# Fitting a nanobody to a nucleoside deaminase

A surface that mixes hydrophobic side chains, exposed backbone and charged groups poses a chemical problem: a binder gains by covering nonpolar atoms, but pays for each polar group it takes from water and leaves unpaired. The site studied here, on a nucleoside deaminase from Alcaligenaceae, offered such a mixture across helices, a strand and loops. Every statement about binding below is a prediction drawn from a modeled interface, so structures and outcomes alike were computed rather than measured.

Target sequence: MTNTYVDSTELSPRDMKLLRQTIVLSEQSKNSGRHPFAALVADGNGTIVCMAGNNSMPPEGDPTQHAELRAAAEAAKLLSPEELAKCTLYTSAEPCCMCSGAIYWCGIGRVVYALAEEKLLELTGDHPENPTFSLPCREVFARGQRPVTVIGPLIEEEAAVPHHGFWT

Starting nanobody: EVQLVESGGGLVQPGGSLRLSCAASGGDIKGALIGWFRQAPGKEREFVAAISQLLDYTAYADSVKGRFTISADNSKNTAYLQMNSLKPEDTAVYYCAKHDDFSLIDWGQGTLVTVSS

Predicted structure:
């Protein structure tokens, strides 16, 4: 069985830096009064194409505006399908099934996530603003017609920090 | 509403230097991703450099690494592109762009840089 967690040869220092930058953005999302989630998309050279926080609550947003969906959608407006296939989406938390679908449809080839959805559920519990779907992103991608590389969970204790005390 | 104004373009000889400025109003640059792009006549817009102070991040296109330096001054809400060792192929209209986690990308109107003998 192939382990989708990357050993040191598959996960670069650049990947770790970009992933930690999503945690910084997730703290910024929290500090602006939104849920503590963030994502960014980087091209094949590691250049950040776009970034997004959560915008799922009224009056500014709607329930579909998860960080991953927003970042993937914006990247798709800026890049060709060929360029998108070489991109990596970094996210502070495992993409839900909706966001996994958005990542797939946008043609992004690689996903690196920090906080697993299972561990996020322990933090959020039954909070009405985050009724976790519990459908792993790997199951969504496994049903597609093209591969999506998935790496995670990673640095979950760091990624959980913005969530501490937020859901209670 | 965010507005971006580029300045500092002009005519310069090969090997010379210019500093471009991107002054922002209606939004802070500190939390944003600020980028410089350029477009030569008949070509598509291409990436030059980017900075995010929040993320402690800079990036450069390979064609400008070692010659161009991006920076920001929060007190003036302005980003800069220091361009050294300029070449004729650097001739283009240079655009500043601003992006954050709430807004679409906002573009300036551009400033022309001509590198010619």
């Amino acid at each position: 069985m192939t382990n989708t967690y990357v050993d040191s040869t598959e996960l670069s220092p650049r990947d770790m830096k970009l992933l930690r930058q999503t945690i910084v953005l997730s703290e910024q999302s929290k500090n602006s009064g939104r849920h503590p989630f963030a994502a960014l998309v980087a091209d094949g050279n590691g250049t950040i194409v776009c970034m997004a926080g959560n915008n799922s609550m009224p009056p500014e947003g709607d329930p579909t505006q998860h960080a991953e969906l927003r970042a993937a959608a914006e990247a798709a407006k800026l890049l060709s399908p060929e360029e998108l296939a070489k991109c990596t989406l970094y996210t502070s938390a495992e993409p839900c099934c909706m966001c996994s679908g958005a990542i797939y449809w946008c043609g992004i080839g690689r996903v690196v996530y920090a906080l697993a959805e299972e561990k996020l559920l322990e933090l959020t519990g039954d909070h009405p603003e985050n009724p976790t779907f519990s459908l792993p992103c790997r199951e969504v991608f496994a049903r597609g017609q093209r591969p999506v590389t998935v790496i995670g969970p990673l640095i979950e204790e760091e990624a959980a920090v913005p969530h501490h005390g937020f859901w209670t | 509403e965010v507005q971006l104004v580029e300045s500092g373009g002009g005519l310069v000889q090969p090997g010379g230097s210019l500093r471009l400025s991107c002054a922002a109003s209606g939004g802070d640059i500190k939390g944003a991703l600020i980028g410089w792009f350029r477009q030569a006549p008949g070509k598509e817009r291409e990436f030059v450099a980017a900075i995010s102070q929040l993320l402690d991040y800079t990036a450069y296109a390979d064609s400008v690494k070692g010659r161009f330096t991006i920076s920001a001054d929060n007190s003036k809400n302005t980003a800069y592109l220091q361009m050294n060792s300029l070449k004729p192929e650097d001739t283009a209209v240079y655009y500043c762009a601003k992006h954050d986690d709430f807004s679409l990308i906002d573009w300036g109107q551009g400033t022309l840089v001509t590198v010619s003998s």

Residues are numbered sequentially along each chain, not by an antibody scheme. Each variant was compared with the baseline, meaning the best design up to that point.

## L55V/F102N

In the binder's CDR2, L55 lay against target Q21, V24 and L25, with a backbone hydrogen bond to Q21. In CDR3, F102 touched target S32 and R34. With valine and asparagine in their places, computed binding went down sharply, and the starting design remained the baseline.

The variant could not be placed reliably on the target. Both changes removed hydrophobic surface, a possible cause, but their effects could not be separated.

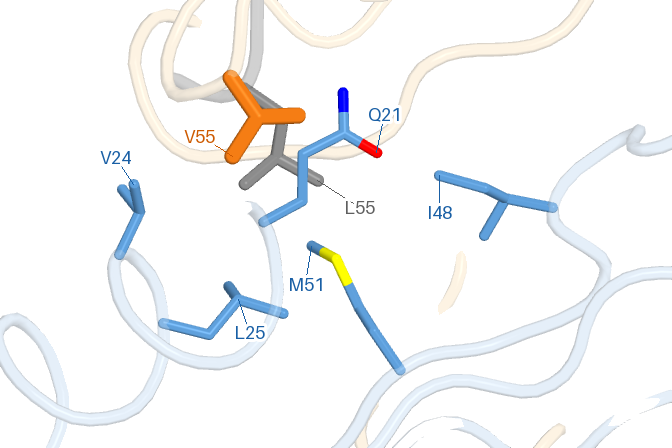
L55V laid onto the earlier design's pose, with the old side chain gray, the new one orange, and target Q21, V24, L25, I48 and M51 blue. These views use one predicted model apiece and draw its polar contacts as dashes; some don't hold up in repeat predictions, and the text doesn't count them.

## L104K

Lysine replaced CDR3 L104, which only grazed target E74 and K77. The variant ranked about level with the baseline and was not kept.

K104 found no lasting partner, despite the nearby glutamate, while its CDR3 neighbors gained some contacts and lost others. This side chain probably contributed little to the interface.

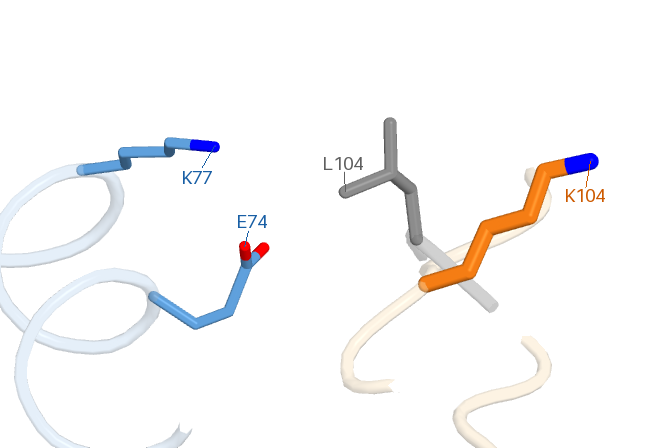
L104K beside target E74 and K77.

## F102D

Binder F102, whose ring rested against target S32 and R34, became aspartate. Computed binding hardly moved, and phenylalanine stayed.

D102 formed a salt bridge with target R34 and a backbone hydrogen bond to R70. The charge pair may have only repaid the lost ring contact and the cost of drawing a carboxylate out of water.

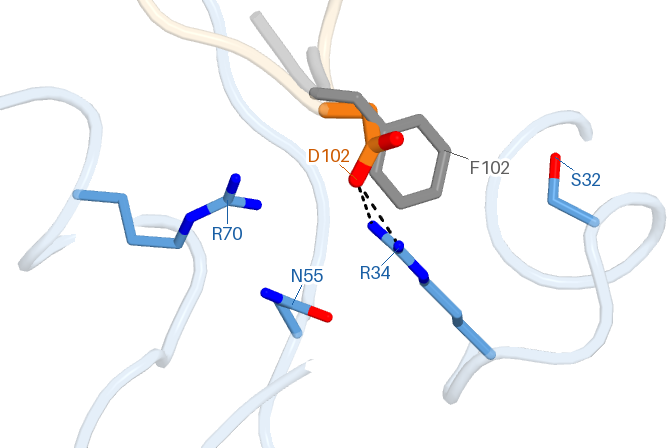
F102D with target S32, R34, N55 and R70.

## G31T/D101N

Threonine replaced CDR1 G31, which brushed target M51, and asparagine replaced CDR3 D101, which had a salt bridge to target R34, a contact with A52 and a backbone hydrogen bond to R70. The pair ranked higher and became the baseline.

T31 made only light contact with target Q28 and M51. N101 gave up the salt bridge but kept the other contacts, reached target L25 and G53, and hydrogen-bonded to the backbone of each. Binder F102 also gained contact with target S29 and R70. A neutral residue at 101 may have settled more easily against the target, although neither change was tested alone.

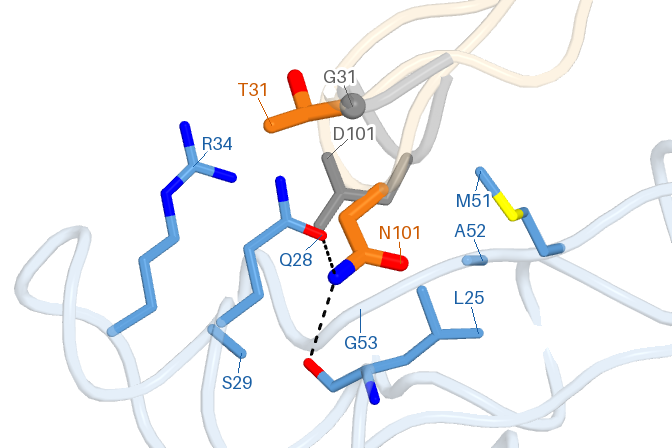
G31T and D101N with target L25, Q28, R34, M51, A52 and G53.

## N101L

Binder N101, lying against target L25, A52 and G53, next became leucine, whose side chain cannot hydrogen-bond to the L25 backbone. Computed binding went up, and L101 was carried forward.

Leucine added contacts with target Q28, S29 and M51, while its backbone still bonded to G53 and R70. The two side chains are similar in shape, which suggested that this recess, lined partly by target L25 and M51, favored nonpolar surface over an amide.

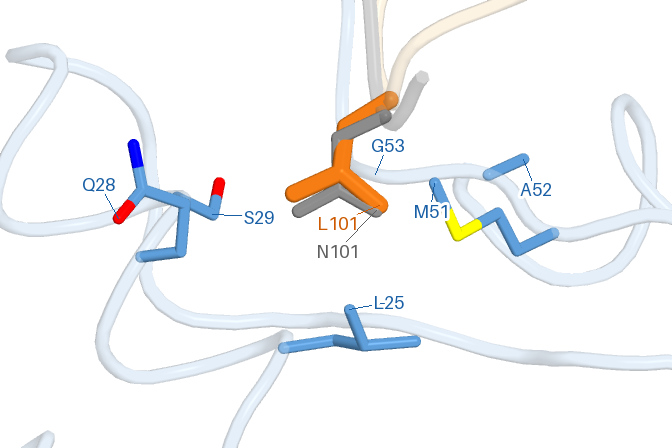
N101L among target L25, Q28, S29, M51, A52 and G53.

## L101S

Serine took the place of binder L101, which had nestled among target L25, Q28, S29, M51, A52 and G53. This variant ranked lower, so leucine was retained.

S101 preserved the backbone hydrogen bonds to target G53 and R70 but otherwise touched only A52. With those bonds intact, the loss most likely came from leaving the recess underfilled.

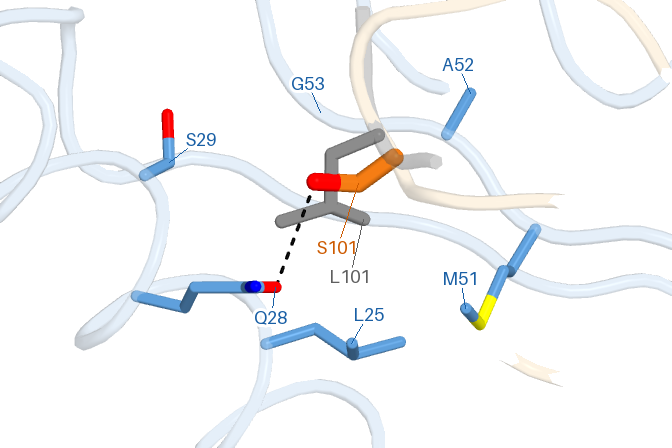
L101S with target L25, Q28, S29, M51, A52 and G53.

## D28A

The binder's D28, in CDR1, had no persistent contact with the target and was changed to alanine. The ranking was essentially unchanged, and the baseline stood.

A28 also stayed clear of the target, so the charge here apparently mattered little.

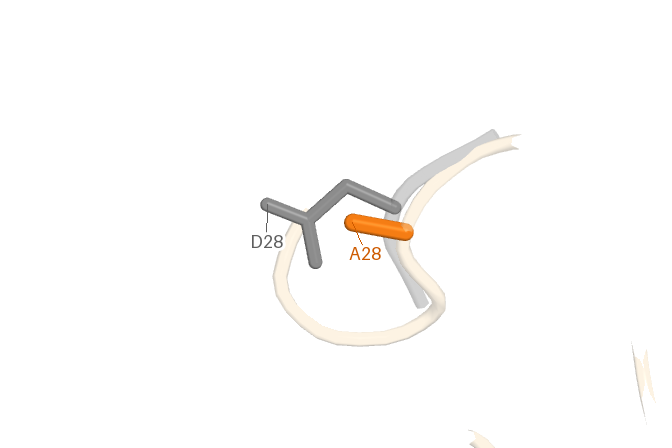
D28A, with no target residue close enough to be drawn.

## Y57K/F102M

CDR2 Y57 leaned on target I48 and hydrogen-bonded to its backbone, while binder F102 touched target S29, S32, R34 and G53 and bonded through its backbone to R70. Changing them to lysine and methionine sent computed binding far down, and neither was kept.

K57 still touched I48 but lacked the hydrogen bond, and M102 retained only R34 and R70. Binder L54 and L55 also lost target V24. A loosened CDR2 was a plausible cause, though this pair could not show how much each change cost.

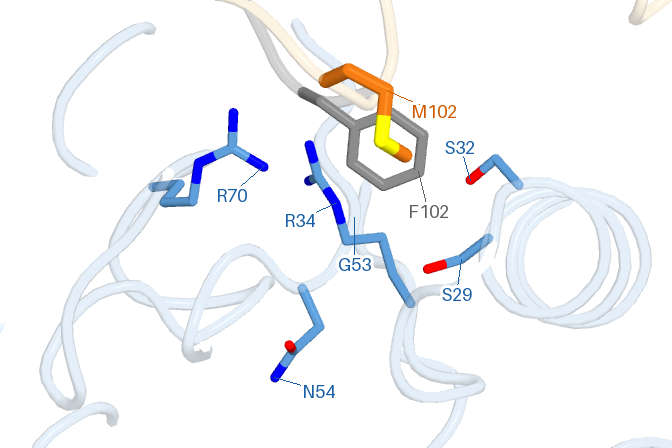
F102M with target S29, S32, R34, G53, N54 and R70.

## L33F

CDR1 L33, which sat against target M51, was enlarged to phenylalanine. Computed binding held roughly steady, and leucine remained in the baseline.

F33 reached target I48 as well as M51. There seemed to be room for a ring, but the added contact brought no clear advantage.

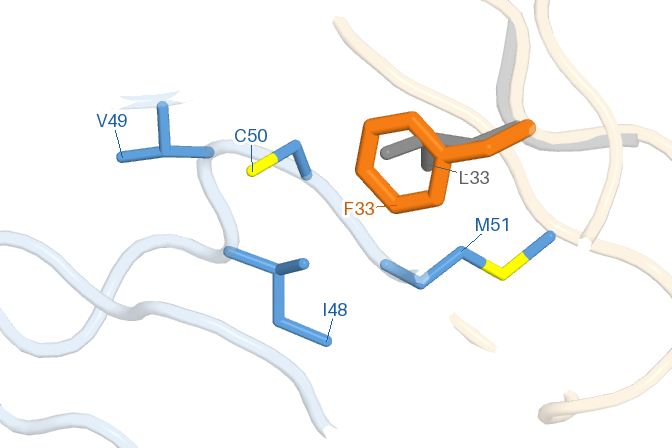
L33F beside target I48, V49, C50 and M51.

## L33V

The same binder leucine, resting on target M51, was shortened to valine. The variant ranked far lower and was dropped.

V33 still touched M51, so the contacts did not explain the fall. Since phenylalanine was tolerated, one possibility was that the position needed more reach than a short, beta-branched side chain could supply.

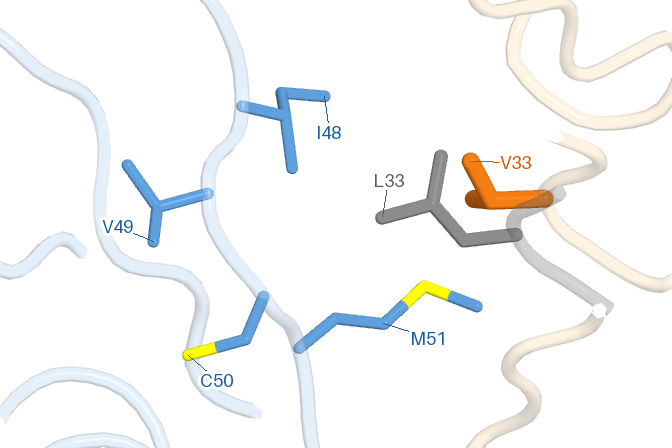
L33V beside target I48, V49, C50 and M51.

## Y57F

Binder Y57 touched target I48 and hydrogen-bonded to its backbone. Changing it to phenylalanine removed only the hydroxyl. Computed binding went down, and tyrosine stayed.

The ring contacted target T47 and I48, but the hydrogen bond was gone, and binder L54 and L55 again lost target V24. New contacts elsewhere, including framework F37 with target L78, did not compensate. The hydroxyl probably helped hold CDR2 in position.

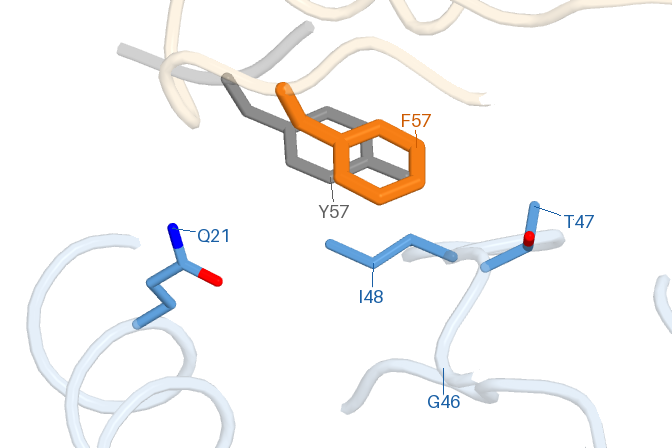
Y57F with target Q21, G46, T47 and I48.

## Y57R

Arginine was then tried in place of binder Y57, the partner of target I48 and its backbone. The result ranked far below the baseline and was discarded.

R57 touched target I48 and hydrogen-bonded to Q21 and the G46 backbone, but brought its positive charge close to target K17. The bond to the I48 backbone and the CDR2 contacts with V24 disappeared, as with every replacement of this tyrosine. Charge repulsion may have deepened that shared loss.

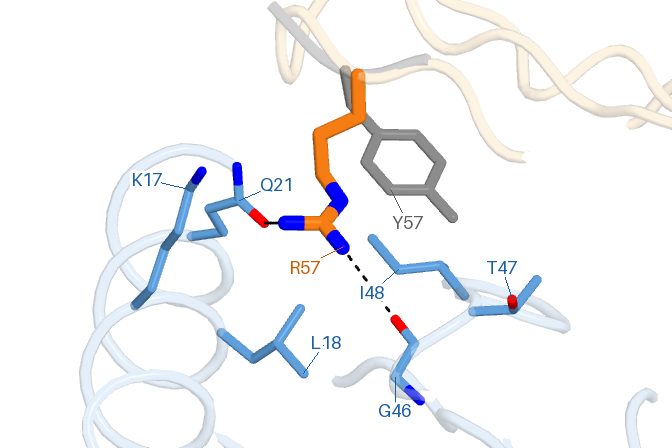
Y57R with target K17, L18, Q21, G46, T47 and I48.

## H99N

CDR3 H99 lay along target C50 and M51 and hydrogen-bonded to the M51 backbone. With asparagine there, computed binding went up, and the variant became the baseline.

N99 made the same contacts. Elsewhere, binder S103 gained a backbone hydrogen bond to target R70, and binder I105 lost target L78. The smaller residue may have let the loop settle differently, but the contacts alone gave no firm explanation.

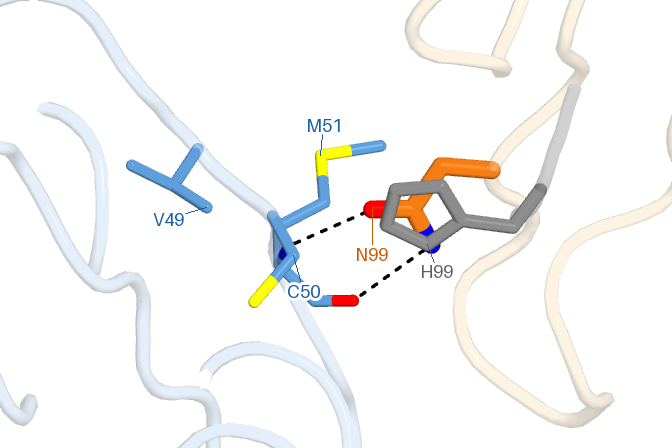
H99N against target V49, C50 and M51.

## I105S

CDR3 I105, which now rested against target E74, was changed to serine. The variant ranked lower, leaving isoleucine in place.

S105 formed a hydrogen bond to E74. Such a bond competes with water, and it was probably worth less than the surface that isoleucine had covered.

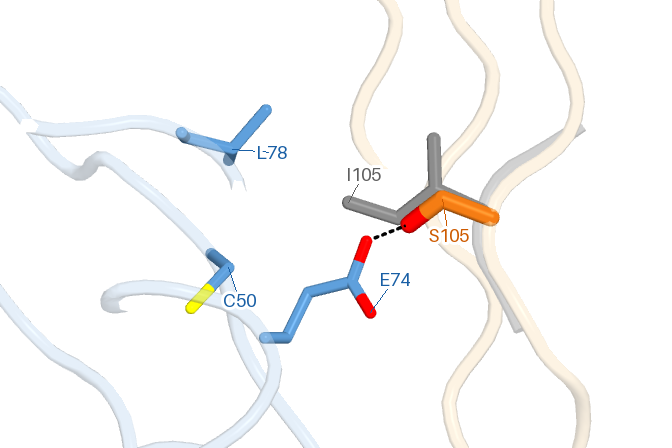
I105S with target C50, E74 and L78.

## F102K

Lysine replaced binder F102, which lay across target S29, S32, R34 and G53. Computed binding stayed about the same, and the change was not adopted.

K102 touched target R34 and E60 and made a backbone hydrogen bond to R70. The glutamate may have offset repulsion from the arginine. Together with F102D, tested on an earlier baseline, this suggested a position tolerant of either charge.

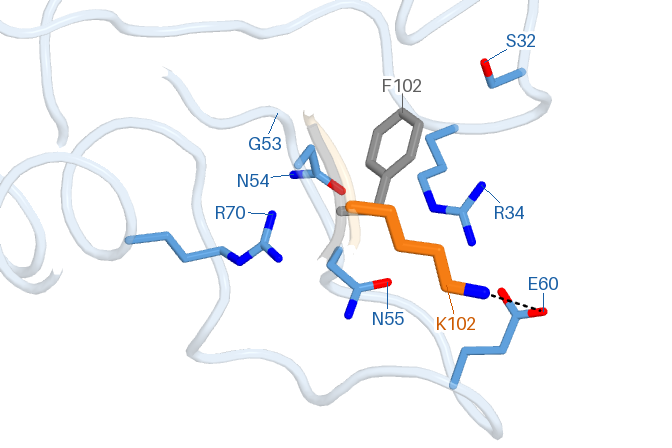
F102K with target S32, R34, G53, E60 and R70.

## The resulting design

The best design carried G31T/H99N/D101L. It ranked far higher than the starting nanobody, and its interface was predicted with confidence.

Final sequence: EVQLVESGGGLVQPGGSLRLSCAASGGDIKTALIGWFRQAPGKEREFVAAISQLLDYTAYADSVKGRFTISADNSKNTAYLQMNSLKPEDTAVYYCAKNDLFSLIDWGQGTLVTVSS

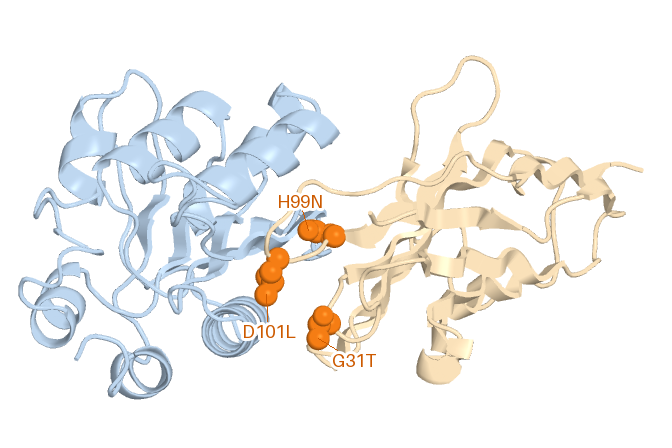
The whole final complex, with the target pale blue, the binder pale orange and the side chains that differ from the start as orange spheres.

## What the predictions favored

In the binder's CDR3, the predictions favored leucine at 101, filling the recess by target L25 and M51 while its backbone bonded to G53 and R70. They preferred asparagine to histidine at 99, facing the M51 backbone, and isoleucine to serine at 105. In CDR2 they favored tyrosine at 57, with its hydroxyl reaching the target's I48 backbone. Binder L54 and L55 covered the target helix around V24, though neither was tested alone. In CDR1, position 33 called for a sizeable hydrophobic residue, leucine or phenylalanine.

Binder positions 28, 102 and 104 tolerated the single changes tried. The changes to avoid were valine at 33, serine at 101 or 105, and loss of the tyrosine at 57, especially to a positive charge. Overall, the predictions favored well-fitted nonpolar side chains and hydrogen bonds to the target's backbone, while added charges brought no clear gain.